The target was a metal-binding protein from Providencia.

Target sequence: MKKFMLGGMLLLSFSALSQVESVELYKDVNCGCCQLWGDAIQKAGYNVVVNEVDYNELNQLNDELKVPYDLRSCHIAKYKGKVIVGHVPVSNLASIDSLPDDAIGISVPGMPIGSLGMEQPSGATQPYSVVTFKTNGERY

Starting nanobody (VHH), numbered sequentially along the chain: QLQLVESGGGLVQAGGSLRLSCTASGSAFAMGWFRQGPGKEREFVAYIIWSTGSTYYADSVKGRFTISRDNAKNTLYLQMNSLKSEDTAVYYCAALRYGQPFFDVWGKGTRVTVSS

Predicted complex (target, then binder):
């Protein structure tokens, strides 16, 4: 009887409230820093769902999500309808609801040394920015 | 496979200078120098972000060592000035590949001995 199987699936869907929404992480299987970022987000209390993609799929996802080329990184996440590009700090995820209504997402471009998932035993860092972007690649 | 080959090590008097080179067989996000002195753990010396040329140094070598690169030759350099006996070590070239959290490719090392 498929009706009871559908009922069970609907109960699993009950957790789709916005405050329990998952961080959907898209990364290459061999991306170690992407995995460490996902682990750090999960440790901070988020539900992280990992979707392994190859670089062609990641490039296609960047294009579909309209991520400007200069804001791209080694991974993408989706959270609460916003695009999260790269090694974004936990604090920026925690304040995602404060983004302007017309913002598509936020980005930490590239792989800044010392950013979340790129921490070095030496303590070495480099400066980086968290960039909020909107339609057609415009920035705040 | 990315391969790293160091050269330029040798014996030098305290207060002297030495220049190390490291040729890479491919590209990296960052490259750097680490060293391991007798009976010590391997320690960070300096690294450079390959695309931007931004450099970073351990406190123990700031002002004395200069890291640089030649993009065309895929070669990393370490200019070591005002050498001290404490700088005696095997110096390793290392690379951080794109998508990796730590330096994950290492050369075999080149030996530097600073005599007093």
């Amino acid at each position: 009887m498929k009706k009871f199987m559908l009922g069970g699936m609907l109960l699993l869907s009950f957790s789709a409230l916005s405050q329990v929404e998952s961080v959907e992480l898209y990364k290459d299987v061999n991306c170690g820093c992407c995995q460490l970022w996902g682990d750090a987000i999960q440790k901070a209390g988020y539900n992280v769902v990992v979707n392994e993609v190859d670089y062609n799929e990641l490039n296609q996802l960047n294009d579909e999500l309209k991520v400007p080329y200069d804001l791209r990184s080694c991974h993408i996440a989706k959270y609460k309808g916003k695009v999260i590009v790269g090694h974004v700090p936990v604090s920026n995820l925690a304040s995602i609801d404060s983004l302007p209504d017309d913002a598509i997402g936020i980005s930490v471009p590239g792989m800044p040394i010392g950013s979340l998932g790129m921490e070095q035993p030496s303590g070495a860092t480099q400066p980086y920015s968290v960039v909020t972007f909107k339609t057609n690649g415009e920035r705040y | 496979q990315l391969q790293l080959v160091e050269s330029g090590g040798g014996l030098v008097q305290a207060g002297g200078s030495l220049r190390l080179s490291c040729t890479a067989s491919g590209s990296a996000f960052a490259m750097g120098w680490f060293r391991q002195g007798p009976g010590k753990e391997r320690e960070f010396v300096a690294y450079i972000i390959w695309s931007t040329g931004s450099t970073y140094y351990a406190d123990s070598v700031k002002g004395r060592f200069t890291i640089s690169r030649d993009n065309a030759k895929n070669t990393l350099y370490l200019q070591m000035n005002s050498l001290k006996s404490e700088d005696t070590a095997v110096y390793y070239c290392a690379a951080l590949r794109y998508g990796q959290p730590f330096f994950d490719v290492w050369g075999k090392g080149t030996r530097v001995t600073v005599s007093s």

Every structure and outcome here came from computational prediction, and none was measured in an experiment.

## Mutant 1: G99A

Swapped into the starting design, the G99A change was predicted to impair binding severely. The binder's G99 had formed backbone-to-backbone hydrogen bonds with target G32 and C33, whereas the alanine mutant could not be placed reliably. Glycine has no side chain, so it probably allowed a close approach or a backbone bend that even a methyl group obstructed. The starting sequence remained the working design.

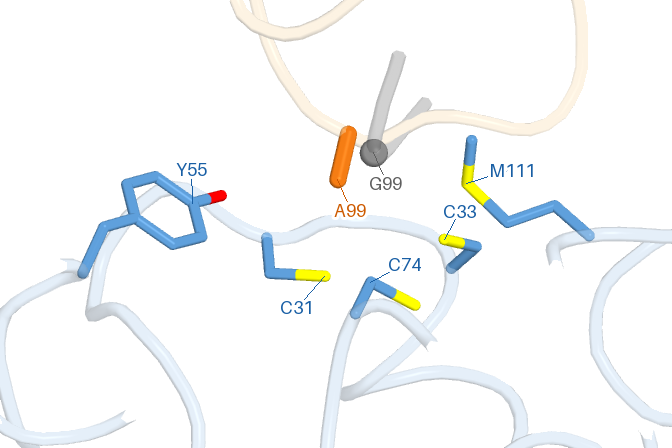
G99A, with the old residue in gray, the new side chain in orange and target C31, C33, Y55, C74 and M111 in blue. The close-ups each come from a single predicted structure, whose polar contacts are dashed; only those that persist from model to model count as bonds in the text.

## Mutant 2: L96I

Engineered into the working design, the L96I mutation loosened predicted binding and was dropped. The binder's L96 had rested against target M118, and with isoleucine no dependable binding mode emerged. The two residues are equal in size and both hydrophobic, which suggested that shape mattered: isoleucine branches closer to the backbone.

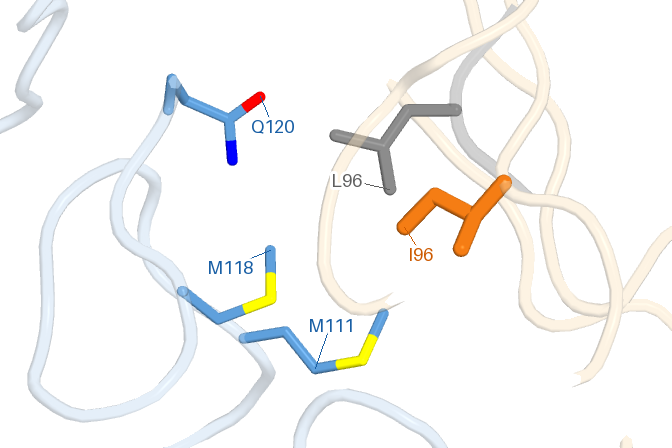
L96I beside target M111, M118 and Q120.

## Mutant 3: Y98D

Following Y98D, the binder was expected to hold the target less tightly. Its Y98 had lain against target C74 and M111 and hydrogen-bonded to the C74 backbone. Aspartate met target N30 instead, and the nanobody shifted. Binder F29 gained target C31 and Y55, and binder F44 gained target Q126, but binder Y47, L96 and G99 lost their respective links to target I113, M118 and G32. A short, charged side chain seemed ill suited to this sulfur-rich, nonpolar patch, and the swap was discarded.

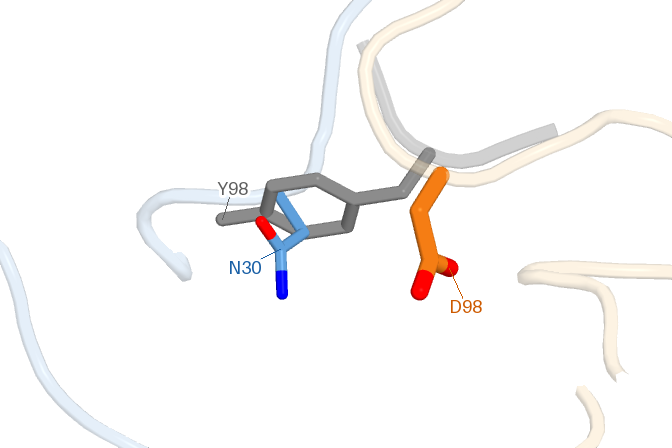
Y98D near target N30, with the old binder laid onto the new pose.

## Mutant 4: I49V, Y56W and Y98F

Swapped in together, I49V, Y56W and Y98F boosted predicted binding, and this mutant became the working design. The binder's I49 had pressed against target I113 and Q126, which the shorter valine only grazed. Binder position 56 moved its contact from target Q126 to A124. Binder F98, lacking the hydroxyl, lost the hydrogen bond to target C74 and only brushed M111, while binder L96 gained a contact with target I113.

The broad tryptophan ring may have suited the loop around the small target A124, but no single swap could be credited.

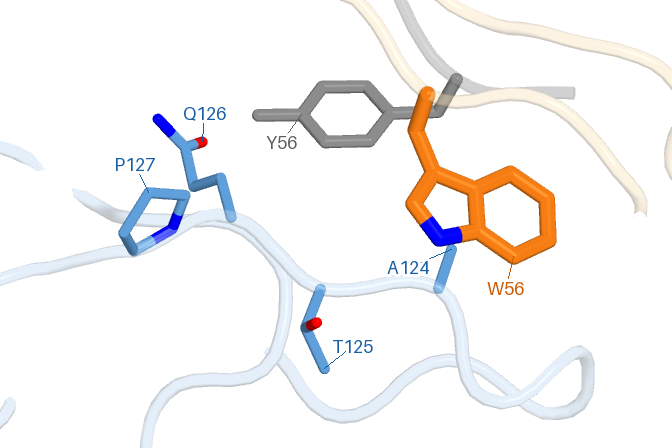
Y56W beside target A124, T125, Q126 and P127.

## Mutant 5: P101Y

Engineered into the working design, P101Y greatly loosened modelled binding and was not kept. The binder's P101 had nestled against the helical target residues G32, C33 and L36, with a backbone hydrogen bond to target Q120. The tyrosine mutant had no well-defined placement. Proline is compact and restricts the backbone, so both fit and loop shape may have suffered.

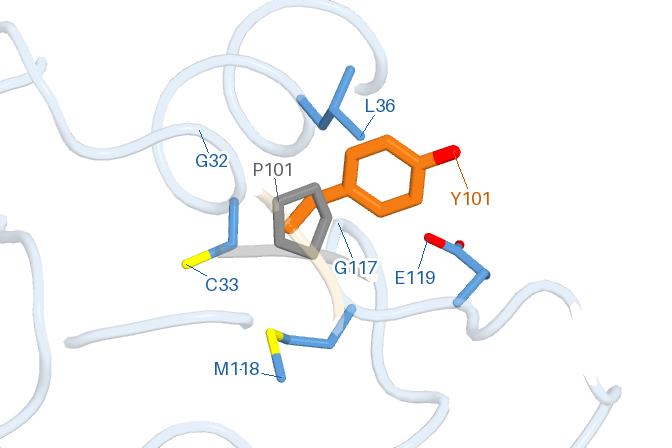
P101Y among target G32, C33, L36, G117, M118 and E119.

## Mutant 6: G99A

Following G99A, now in the updated working design, the nanobody was predicted to bind far less tightly. Its G99 had still been hydrogen-bonded to the backbone of target G32 and C33, and alanine again left the complex uncertain. The swaps from mutant 4 had apparently made no room here, so glycine stayed.

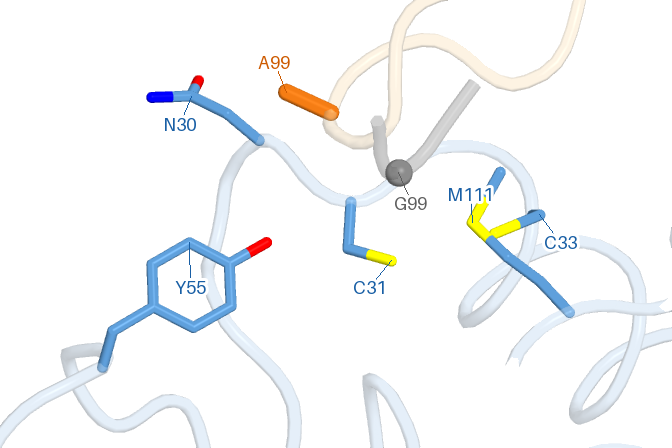
G99A laid onto the earlier design's pose, near target N30, C31, C33, Y55 and M111.

## Mutant 7: L96F

Swapped into the working design, the L96F change sharply impaired computed binding. Leucine had contacted both I113 and M118 of the target, while phenylalanine gave no credible arrangement. Together with L96I, this suggested a hydrophobic site selective for shape, accepting neither early branching nor a rigid ring. Leucine was retained.

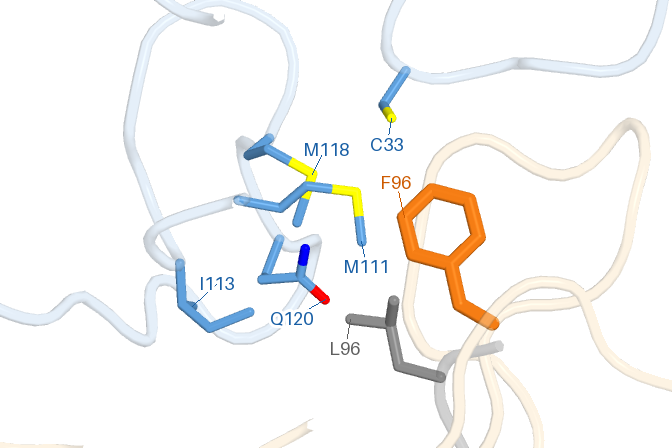
L96F with target C33, M111, I113, M118 and Q120.

## Mutant 8: Q100T

Engineered into the working design, the Q100T mutation was predicted to loosen binding greatly and was set aside. The binder's Q100 had hydrogen-bonded to the backbone of target N30, and the threonine mutant could not be positioned with any certainty. Threonine is also polar, but it may have been too short to stand in for glutamine.

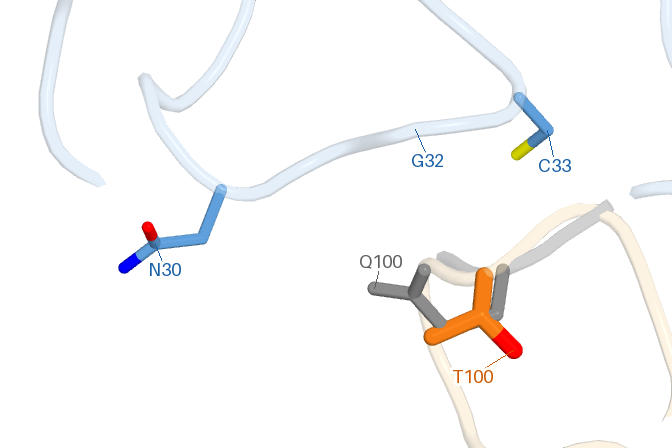
Q100T laid onto the earlier design's pose, beside target N30, G32 and C33.

## Mutant 9: W56R

Following W56R, the binder was expected to grip the target much less tightly. Its tryptophan had lain against target A124, and arginine yielded no trustworthy complex. Both tyrosine and tryptophan had supported a defined interface, so a flat aromatic face probably suited this loop better than a flexible, positively charged chain. Tryptophan stayed.

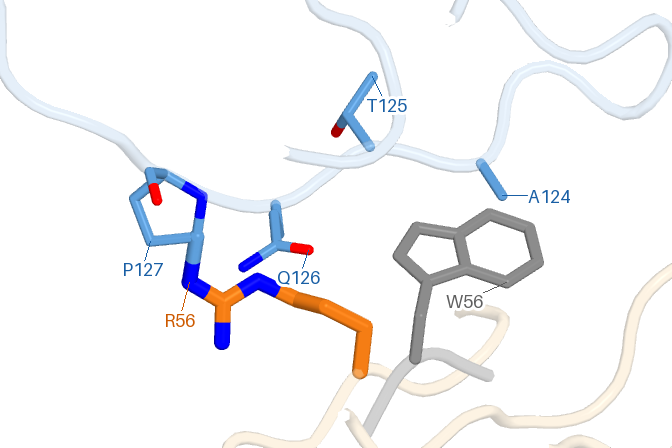
W56R next to target A124, T125, Q126 and P127.

## Mutant 10: Y47F, G99R and Q100D

Swapped in together, Y47F, G99R and Q100D severely impaired predicted binding, and none was kept. The binder's Y47 had touched target I113 and A124 and hydrogen-bonded to the T125 backbone. Binder G99 had bonded to target G32 and C33, and binder Q100 to target N30. The mutant's placement was unresolved. Arginine at a position that had not accepted alanine was a plausible cause, although the three effects could not be separated.

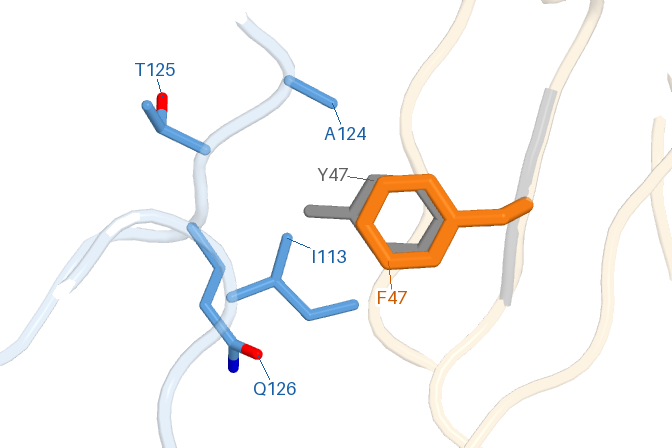
Y47F laid onto the earlier design's pose, with target I113, A124, T125 and Q126.

## Mutant 11: F29Y, G99I and F103Q

Engineered into the working design, F29Y, G99I and F103Q loosened modelled binding by a wide margin and were discarded. Binder F29 had leaned on target M111 and I113, binder G99 had paired with the target backbone, and binder F103 had only skimmed target Q120. No reliable contacts could be read from the mutant. Losing the glycine may have been enough, so little could be learned about the other two swaps.

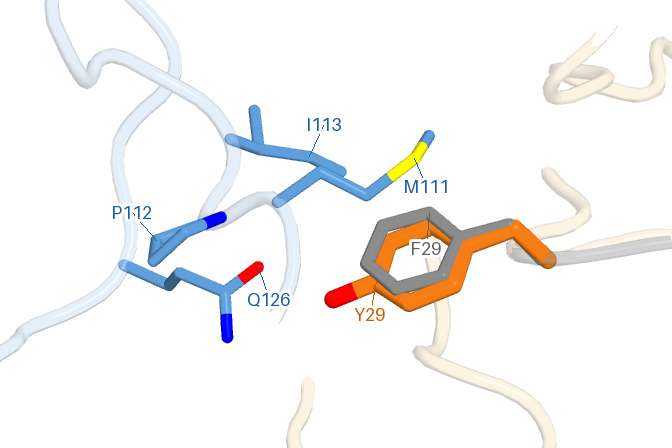
F29Y laid onto the earlier design's pose, near target M111, P112, I113 and Q126.

## Mutant 12: T52D

Following T52D, the nanobody was predicted to bind more tightly, and it became the working design. Neither threonine nor aspartate at binder position 52 made a consistent contact with the target, so the contacts did not explain the gain. An effect of the new negative charge, or of altered loop shape, remained speculation.

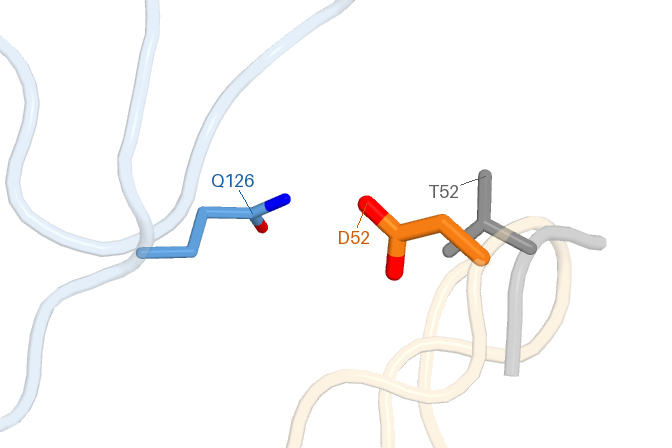
T52D shown with target Q126.

## Mutant 13: F98Y, G99T and P101Q

Swapped into the working design, F98Y, G99T and P101Q heavily impaired computed binding and were dropped. Binder F98 had made only glancing contact with target M111, but binder G99 and P101 had together held the target helix at G32, C33 and L36. The mutant found no convincing position. Tyrosine had fitted at binder position 98 in the starting design, so the loss of glycine and proline was the likelier cause.

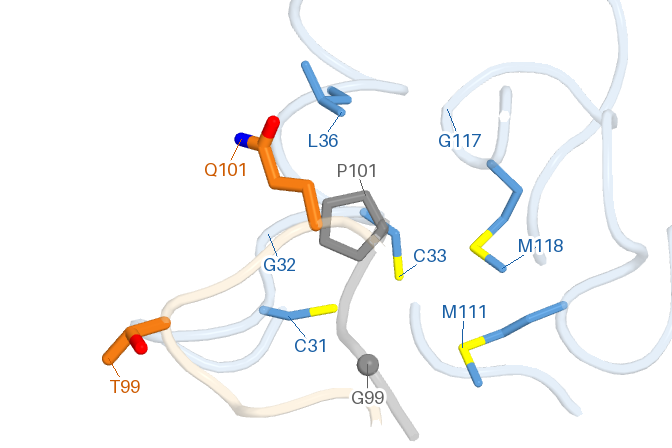
P101Q and G99T among target C31, G32, C33, L36, M111, G117 and M118.

## Mutant 14: G99A

Engineered into the working design that now carried D52, G99A once more greatly loosened predicted binding and was rejected. The backbone hydrogen bonds to target G32 and C33 gave way to an ill-defined complex. The same result in three backgrounds pointed to a local need for glycine.

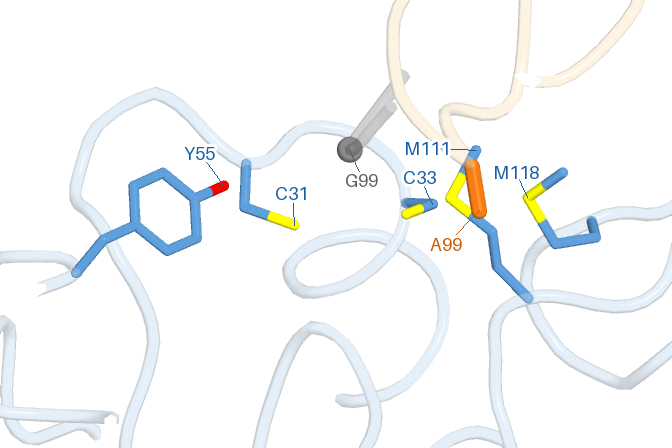
G99A laid onto the earlier design's pose, with target C31, C33, Y55, M111 and M118.

## Mutant 15: Y47L

Following Y47L, the binder was expected to hold the target far more tightly, and the swap was carried forward. Tyrosine had contacted target I113 and A124 and hydrogen-bonded to the T125 backbone. Leucine lost that bond and only grazed I113 and A124. However, binder V49 now sat against target Q126, and binder W56 gained target G123.

The smaller side chain may have let its neighbours settle more closely onto the target loop. A residue could therefore give up contacts of its own while the modelled interface improved.

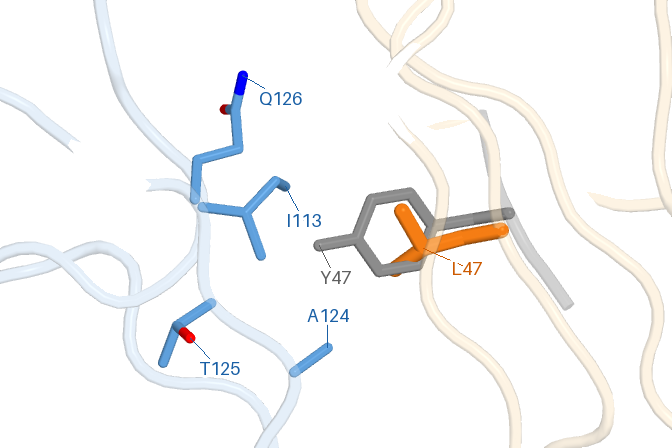
Y47L beside target I113, A124, T125 and Q126.

## Mutant 16: F29N

Swapped into the working design, the F29N change left predicted binding about the same. Phenylalanine had covered target M111 and I113, whereas asparagine hydrogen-bonded to the M111 backbone. Binder A30 picked up target I113, and binder D52 gained a hydrogen bond to target Q126. These new interactions seemed to offset the lost ring, and the working design kept F29.

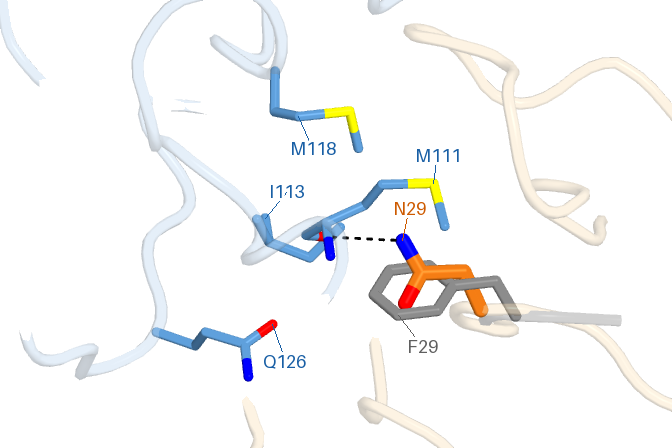
F29N near target M111, I113, M118 and Q126.

## The final design

The best design overall was mutant 15: QLQLVESGGGLVQAGGSLRLSCTASGSAFAMGWFRQGPGKEREFVALIVWSDGSTWYADSVKGRFTISRDNAKNTLYLQMNSLKSEDTAVYYCAALRFGQPFFDVWGKGTRVTVSS

It carried Y47L, I49V, T52D, Y56W and Y98F. It was predicted to bind far better than the starting nanobody, through a confidently modelled interface.

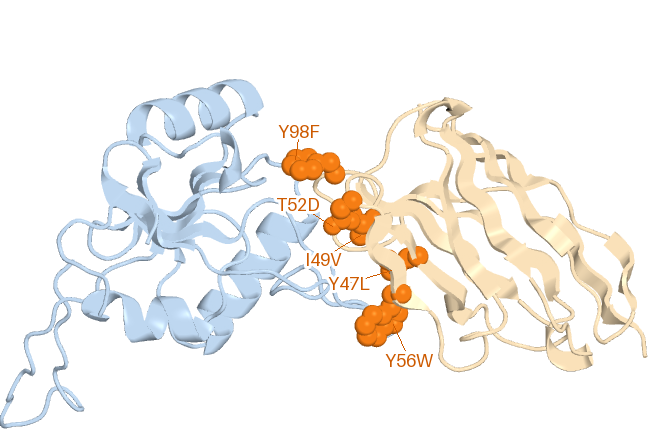
The whole final complex, with the target in pale blue, the binder in pale orange and the side chains that differ from the start as orange spheres.

## What the target wanted

Above all, the predictions favored preserving binder G99, Q100 and P101. Glycine paired with the backbone of target G32 and C33, glutamine reached the backbone of target N30, and proline fitted against the target helix. Around them lay nonpolar contacts: binder L96 on target M118, binder F98 on target C74 and M111, and the unvaried binder F102 on target L36 and P121.

Along the target loop from G123 to Q126, the predictions favored an aromatic residue at binder position 56 and leucine over tyrosine at 47, with valine accommodated at 49. Aspartate at binder position 52 helped for unclear reasons, and position 29 accepted either phenylalanine or a hydrogen-bonding asparagine.

In the binder, the predictions argued against any side chain at 99, a short threonine at 100, a bulky tyrosine at 101, a differently shaped hydrophobic residue at 96, and charged replacements for the rings at 56 and 98.